The binder covered a surface made mostly of loops on its target, a Xaa-Pro dipeptidyl-peptidase-like domain-containing protein from Pseudomonadota. This surface combined a histidine-bearing loop, accessible backbone groups, a helical lysine and a patch of aliphatic and aromatic side chains. All structures, and all judgments of whether a substitution strengthened, weakened or preserved binding, were computed rather than measured.

Target sequence: MPEIIMNGPEGRLEGRYQQASSPNAPIALMLHPHPQHGGTMNNKVVYTLYQCFQQRGFSVLRFNFRGVGRSQGKFDRGEGELSDAAAALDWLQTWNPNAPQCWIAGFSFGAWIGMQLLMRRPEISGFISVAPPANIYDFSFLAPCPSSGLVIQGDQDSVVPQESVQKLVTKLTHQRGIKIDYQIVPGASHFFTEHLDDLTRITNTYLDDALPEAAAKARAGK

Starting sequence of the 66-residue minibinder: MTAAEQFESLRLEYERALAAGEDLSSFGARYRALMQAHRGHEYTDAEQAQNNALVEVLAKNGQIEV

Backbone model:
């Protein structure tokens, strides 16, 4: 797995980059959970999402936000982490100038950062938000939401109540021209312990439906 | 002490204090100090599971954010 170093706004950012075989592959950026609470690019949810995109022929980047692992800088309560995500996306696009689509996927804190990046980067054509903490952070900036996407949550998530995410999704689904797929994983807690297979299945189904060419590649690559 | 032992110890102490109705206000800062002490450590699956359990308990009760 190729390690990479990128220039971030507060110093070096470390990542893992899996390049697709096609120069016209779509690209995806993975965003990890809370930097101060054990979140890294190796988080099981983040890695699961990374594998789903990789297996569908995407060139995929996961990286550590500032102050995590070997990434320089200090936690900046979201503002700096958004800038880190923008720098990582710039890096990914520099190495993939012919990518026909650009996707983001985030878990928890990373979902909050990802949805902010979505609002700033019109080239992002799809998103996956896992357990977005709508009870903790303000998501009202998503009026309007510029893209269709997938929202996934466990119904046993004691940290992010299902009702808070349902309210968010309801507001997003009132917006014309987009579709929000909202999937509940029965029995899953915030970290999807023992439910990563459900996360894989839901993500793969969504990607296969949204990107038929990626689905064909995933089947061929088995 | 290993990271897994430190996570478990803090979780048990927190749950005991919660059940006893004791002051919980120090636990967020104590958790962040513990994570800072382990900065750069590559957590095993067992260590991640212990940390996840601790995060869920602390976050459910508003001591930390996710």
């Amino acid at each position: 797995m190729p390690e990479i170093i990128m220039n971030g706004p507060e110093g070096r950012l470390e990542g893992r980059y899996q390049q697709a075989s096609s120069p016209n592959a779509p690209i995806a950026l993975m965003l990890h959970p809370h930097p101060q609470h054990g979140g890294t690019m190796n988080n099981k949810v983040v890695y699961t999402l990374y594998q789903c995109f990789q297996q569908r022929g995407f060139s995929v980047l996961r990286f550590n936000f500032r102050g995590v692992g070997r990434s320089q800088g200090k936690f900046d309560r979201g503002e700096g982490e958004l800038s880190d995500a923008a720098a990582a996306l710039d890096w990914l696009q520099t190495w993939n100038p012919n990518a026909p689509q650009c996707w983001i996927a985030g878990f928890s804190f990373g979902a909050w950062i990802g949805m902010q990046l979505l609002m700033r980067r019109p080239e992002i054509s799809g998103f996956i938000s896992v357990a977005p903490p709508a009870n903790i952070y303000d998501f009202s900036f998503l009026a309007p939401c510029p893209s269709s996407g997938l929202v996934i949550q466990g119904d046993q998530d004691s940290v992010v109540p299902q009702e808070s995410v349902q309210k968010l999704v309801t507001k997003l689904t009132h917006q014309r021209g987009i579709k929000i797929d909202y999937q509940i994983v029965p029995g899953a807690s915030h970290f999807f312990t023992e439910h990563l297979d459900d996360l894989t299945r839901i993500t793969n189904t969504y990607l296969d439906d949204a990107l038929p060419e990626a689905a064909a590649k995933a089947r061929a690559g088995k | 002490m290993t990271a897994a032992e430190q996570f478990e110890s803090l979780r048990l102490e927190y749950e005991r204090a919660l059940a006893a109705g004791e002051d919980l206000s120090s636990f967020g800062a104590r958790y962040r100090a513990l994570m800072q002490a382990h900065r750069g450590h590559e957590y095993t699956d067992a260590e991640q599971a212990q940390n996840n359990a601790l995060v869920e308990v602390l976050a459910k009760n508003g001591q930390i954010e996710v």

In the starting model, Tyr31 on the binder's second helix lay against target His37, and Arg39 in the following loop reached the target backbone at Gly67 and Ser71. The third helix paired Asp45 with target Lys44 and ran across target Phe191, Val159 and Ser158. The binder's tail extended from target His37 to Pro133 and its neighbours. Each round was compared with the baseline, the best design up to that point.

In round 1, the substitution p.Asn52Ile was applied, and binding was predicted to persist essentially unchanged. Asparagine and isoleucine both rested against target Phe191 from this third-helix position, so the more hydrophobic side chain found no new partner. Elsewhere, gains such as contact between binder Arg32 and target Gln36 came with losses, including the hydrogen bond from binder Asn51 to the target His37 backbone and the contact of binder Glu56 with target Val159. The starting design remained the baseline.

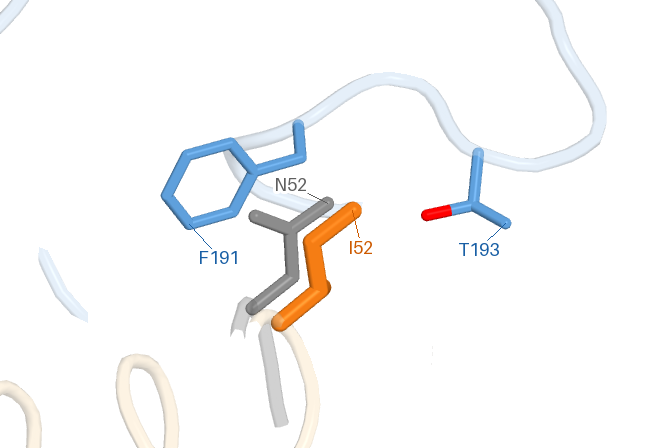
The p.Asn52Ile site with target Phe191 and Thr193, showing the old side chain in gray, the new one in orange and target residues in blue. In every panel, a dashed line is a polar contact in that particular model; the text goes by what most predictions agree on, which may be fewer bonds.

In round 2, p.Val55Trp probably left the binder holding the target less tightly, according to the prediction. Val55, on the third helix, had touched target Phe191, whereas tryptophan also reached His37, Val159 and His190. However, binder Glu56 lost its contact with target Val159 and its hydrogen bond to Ser189. The bulky indole may have crowded its neighbours, and it was not retained.

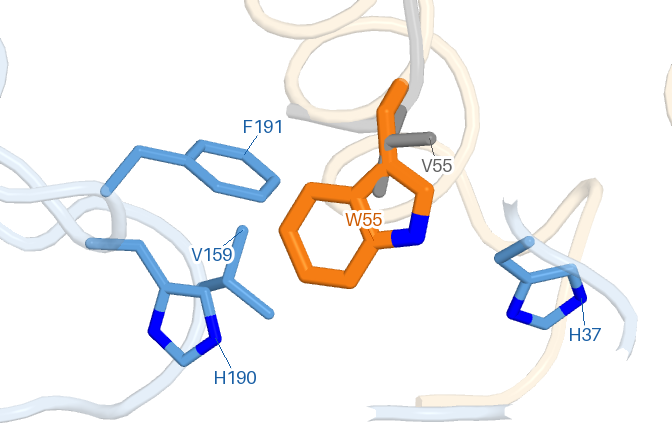
The p.Val55Trp site with target His37, Val159, His190 and Phe191.

Introducing p.Lys60Leu in round 3 lowered the predicted affinity. Lys60, late in the third helix, had lain against target Ser158, which leucine only grazed. A long, flexible side chain with a charged tip plausibly suited this polar spot better than a shorter, branched hydrocarbon. Lysine was kept.

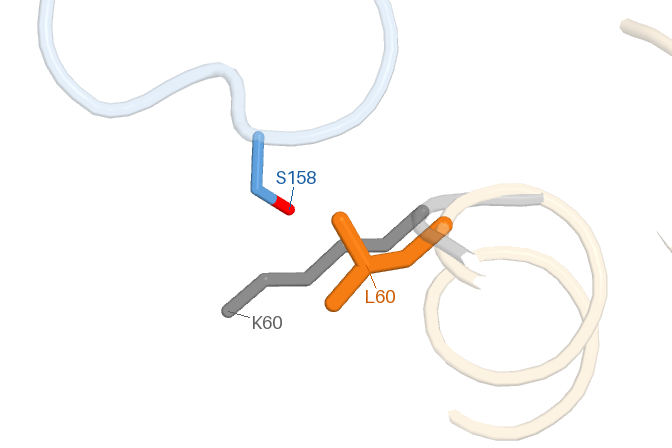
The p.Lys60Leu site with target Ser158.

When p.Glu56His was applied in round 4, modelled binding weakened. The third-helix glutamate had lain across target Val159 and Phe191 while hydrogen bonding to Ser189. Histidine exchanged all of these contacts for a hydrogen bond to target Ser158, which apparently did not compensate for them. The baseline was unchanged.

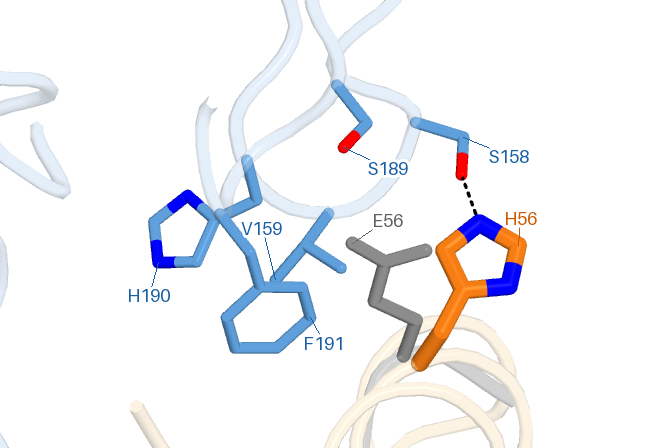
The p.Glu56His site with target Ser158, Val159, Ser189, His190 and Phe191.

Round 5 combined p.Arg39Gln and p.Ile64Thr, which were expected to leave the binder less tightly bound. Glutamine lost the arginine's hydrogen bonds to the backbone of target Gly67 and Ser71. In the tail, threonine stayed against target His37, as isoleucine had, and added a hydrogen bond to it, while the backbone of binder Val66 switched partners from target Tyr137 to Ser108. The lost bonds, the smaller hydrophobic surface or the rearranged tail could each have contributed. Neither substitution was carried forward.

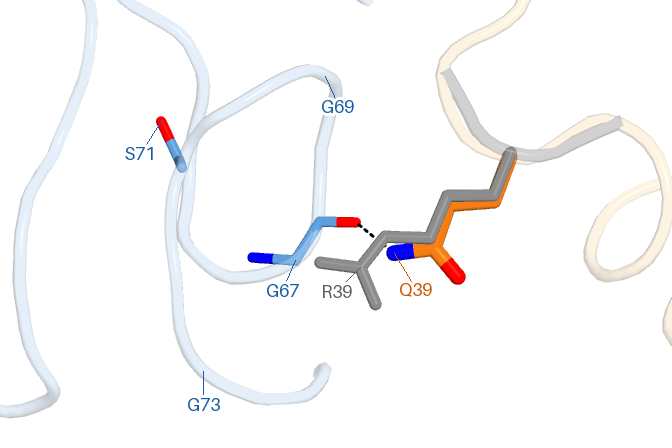
The p.Arg39Gln site with target Gly67, Gly69, Ser71 and Gly73.

Introducing p.Met35Glu and p.Glu56Phe in round 6 sharply lowered the predicted affinity. Met35, on the second helix, had only brushed target Gln36, His37 and Gly38, while Glu56 had engaged target Val159, Ser189 and Phe191. The variant could not be placed reliably on the target, so no new contacts were available to explain the result. A charge beside the histidine loop and an oversized ring at position 56 were both possible causes. The pair was discarded.

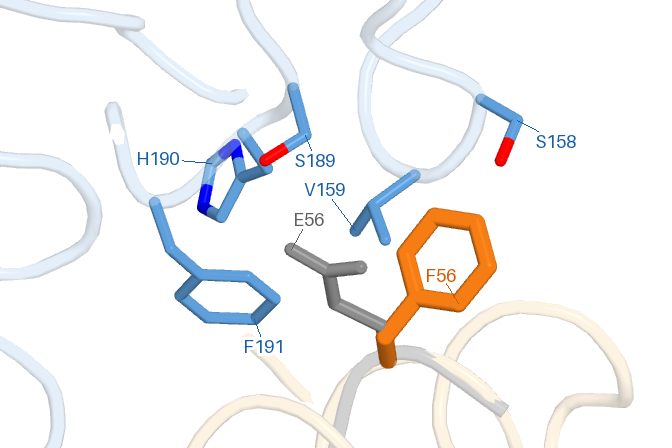
The p.Glu56Phe site with target Ser158, Val159, Ser189, His190 and Phe191.

When p.Asp45Lys and p.Glu56Asp were applied in round 7, binding was predicted to weaken. Reversing the charge at position 45 removed the salt bridge to target Lys44 and left the new lysine without a stable partner. Aspartate at position 56, one carbon shorter than glutamate, still touched target Phe191 but traded Val159 and Ser189 for a hydrogen bond to Ser158. Either change could have accounted for the decline, and neither was kept.

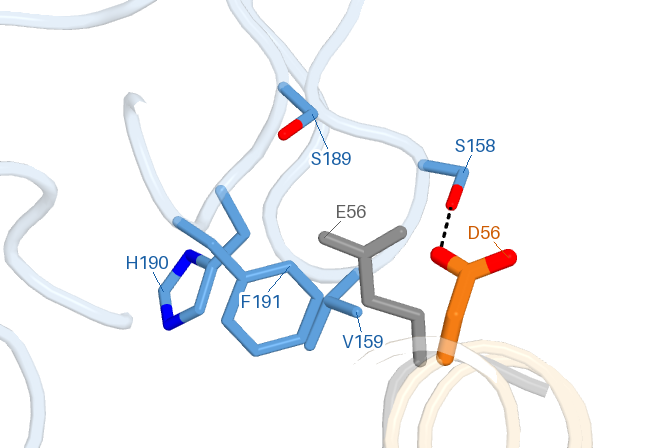
The p.Glu56Asp site with target Ser158, Val159, Ser189, His190 and Phe191.

In round 8, p.Arg39Leu probably left the binder about as tightly bound in the model. Leucine made only glancing contact with target Gly67 and could not reproduce the arginine's hydrogen bonds. Those bonds therefore seemed to contribute little net benefit, which cast suspicion on p.Ile64Thr in round 5, although glutamine and leucine need not behave alike. Arg39 stayed in the baseline.

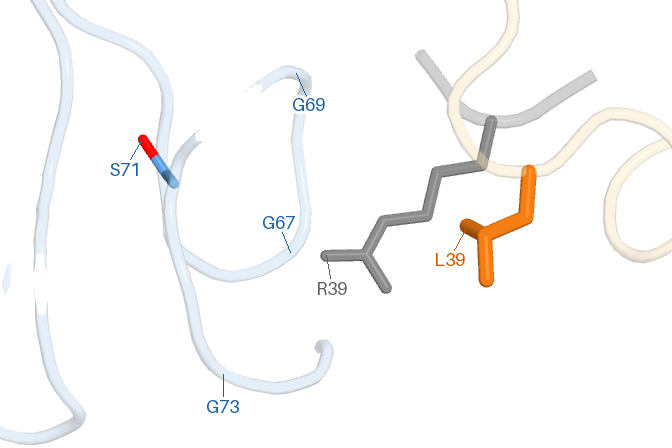
The p.Arg39Leu site with target Gly67, Gly69, Ser71 and Gly73.

Introducing p.Gln48Glu in round 9 raised the predicted affinity. The third-helix glutamine had scarcely reached target Lys44, whereas glutamate settled against that residue and hydrogen bonded to its backbone. Because the two side chains are nearly the same size, the gain likely came from the carboxylate, a good hydrogen bond acceptor that also complements a nearby lysine. Binder Arg32 and Arg39 gained contacts too, but the same ones had appeared in the weaker variant of round 3. This design became the baseline.

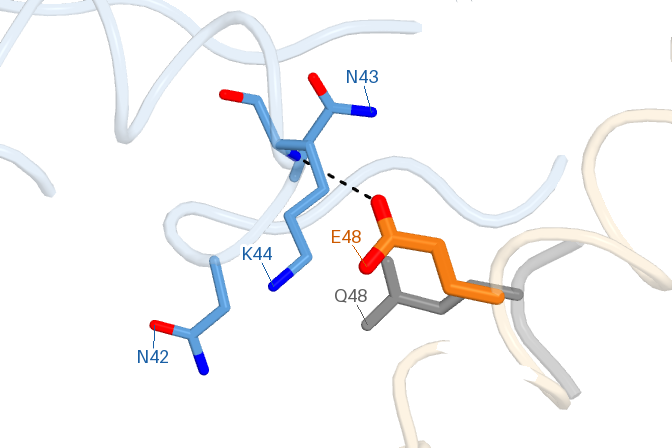
The p.Gln48Glu site with target Asn42, Asn43 and Lys44.

When p.Tyr31Met was applied in round 10, computed binding strengthened greatly. Methionine preserved the tyrosine's contact with target His37 but gave up the hydrogen bond to its backbone. Meanwhile, binder Met35 came to rest against target Gln36 and Gly38, and binder Glu48 gained a hydrogen bond to target Asn43, although binder Val66 lost touch with target His190. The slimmer, more flexible side chain may have let the second helix fit the histidine loop more closely. Met31 was carried forward with Glu48.

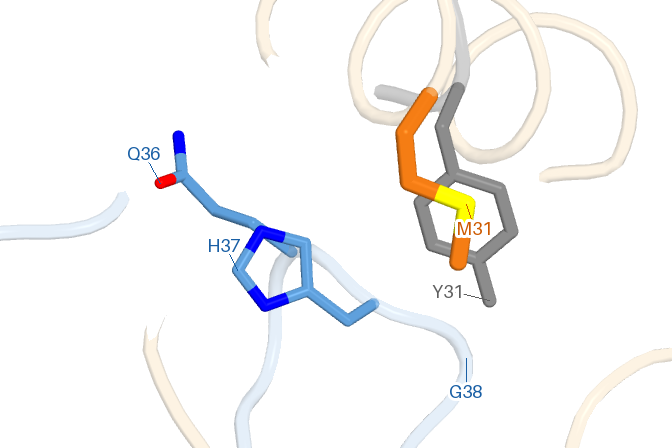
The p.Tyr31Met site with target Gln36, His37 and Gly38.

Round 11 paired p.Met35Val with p.Glu56Ile, which were expected to leave the binder more tightly bound. Valine covered target Gln36, His37 and Gly38, as methionine had. Isoleucine retained target Val159 and Phe191 while dropping the glutamate's contact with His190 and its hydrogen bond to Ser189, so that bond was evidently dispensable here. With no new partners, the contacts alone did not explain the gain. Compact, branched side chains may have covered these surfaces at a lower cost in flexibility or in burying charge, but neither substitution was tested alone. Both entered the baseline.

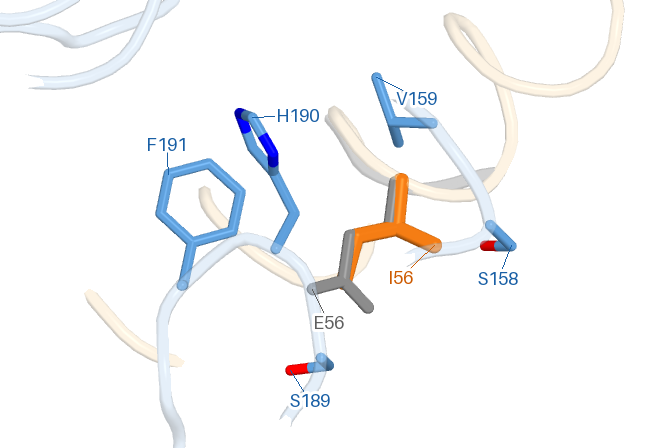
The p.Glu56Ile site with target Ser158, Val159, Ser189, His190 and Phe191.

Introducing p.Gln36Glu into the binder in round 12 kept its predicted affinity about level. The binder's own Gln36, on the second helix, had no lasting contact with the target, and glutamate merely skimmed target Gly67. Unlike the same exchange at position 48, this one appeared to give the carboxylate no useful partner. It was not adopted.

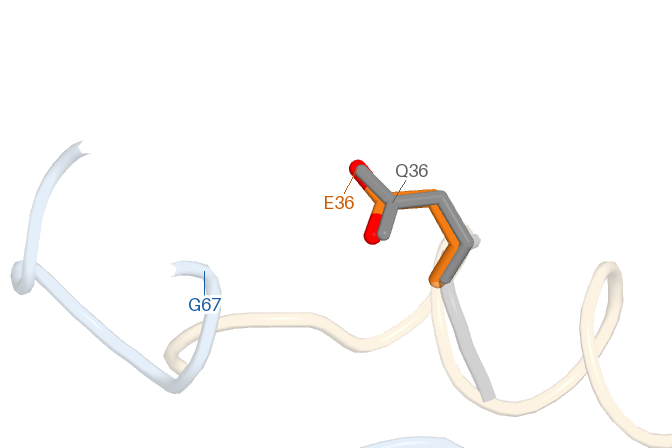
The binder's p.Gln36Glu site with target Gly67.

When p.Val66Ile was applied in round 13, modelled binding persisted much as before. Both terminal residues lay against target Pro133 and Val159 and used their backbone to hydrogen bond to Tyr137. The larger isoleucine also reached target Ile136 and His190, but binder Glu65 lost its hydrogen bond to target Tyr137. These effects may have cancelled, and valine was retained.

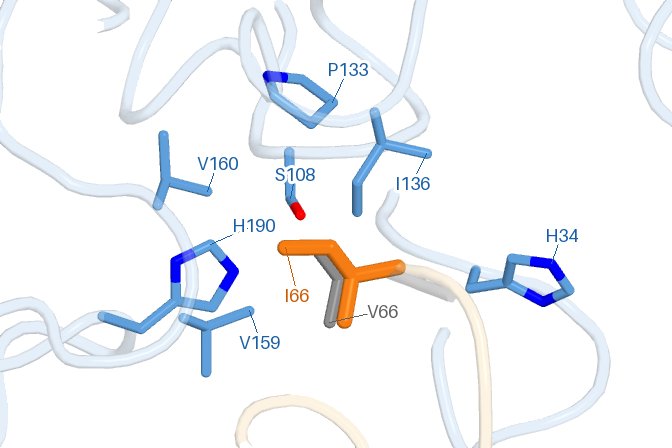
The p.Val66Ile site with target residues including Pro133, Ile136, Val159 and His190.

In round 14, p.Gln63Ile was predicted to leave the binder holding the target about as tightly. Neither glutamine nor isoleucine at this tail position made a persistent contact, so the added hydrophobic surface presumably had nothing on the target to cover. The baseline stood.

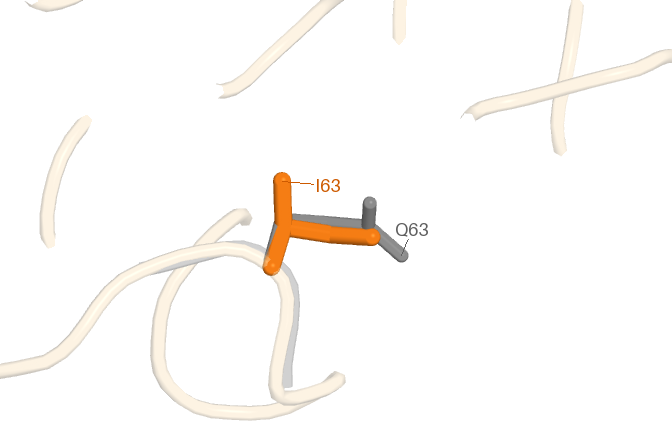
The p.Gln63Ile site, with no target residue near enough to be drawn.

Introducing p.Glu65Thr in round 15 roughly maintained the computed affinity. Threonine preserved this tail position's backbone hydrogen bond to target His37 and its contact with Ile136, losing only the hydrogen bond to Tyr137. The position seemed to depend more on backbone placement than on a negative charge. Glutamate was kept.

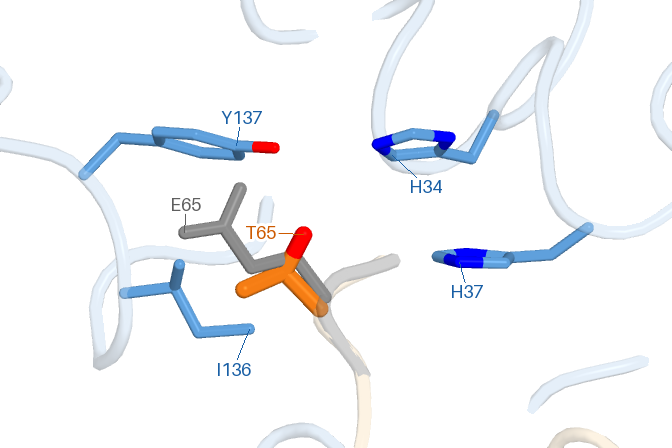
The p.Glu65Thr site with target His34, His37, Ile136 and Tyr137.

The best design overall was the one from round 11, carrying p.Tyr31Met, p.Met35Val, p.Gln48Glu and p.Glu56Ile. Its predicted binding was far better than that of the starting design, and its interface was modelled with confidence.

Final sequence: MTAAEQFESLRLEYERALAAGEDLSSFGARMRALVQAHRGHEYTDAEEAQNNALVIVLAKNGQIEV

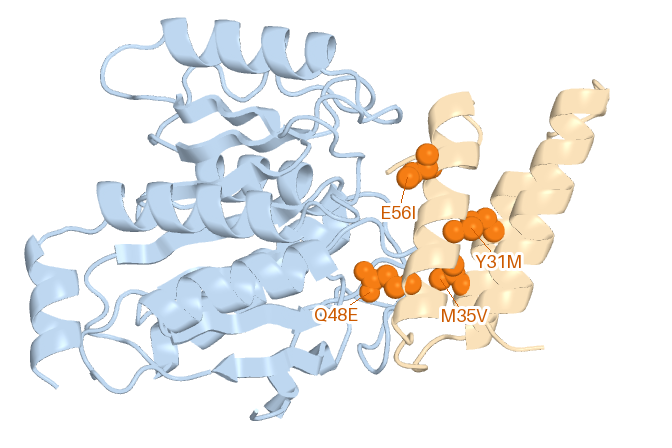
The whole final complex, with the target in pale blue, the binder in pale orange and the side chains that differ from the start as orange spheres.

Taken together, the predictions favored moderately sized hydrophobic side chains against the target's loops and acidic ones beside its Lys44. The clearest individual preferences were methionine over tyrosine at binder position 31, against target His37, and glutamate at position 48, alongside the salt bridge from binder Asp45. Binder Val35 and Ile56 were favored as a pair, the former on target Gln36 to Gly38 and the latter on target Val159 and Phe191. The models also preferred a small residue, valine, at position 55 and lysine at position 60, and they kept binder Ile64 to Val66 in contact with target His37 and the region from Pro133 to Tyr137. Binder positions 36, 39, 52, 63, 65 and 66 each tolerated a single substitution without benefit. The predictions argued against tryptophan at 55, leucine at 60 and histidine at 56, and against the combinations of Gln39 with Thr64, Lys45 with Asp56 and, most strongly, Glu35 with Phe56.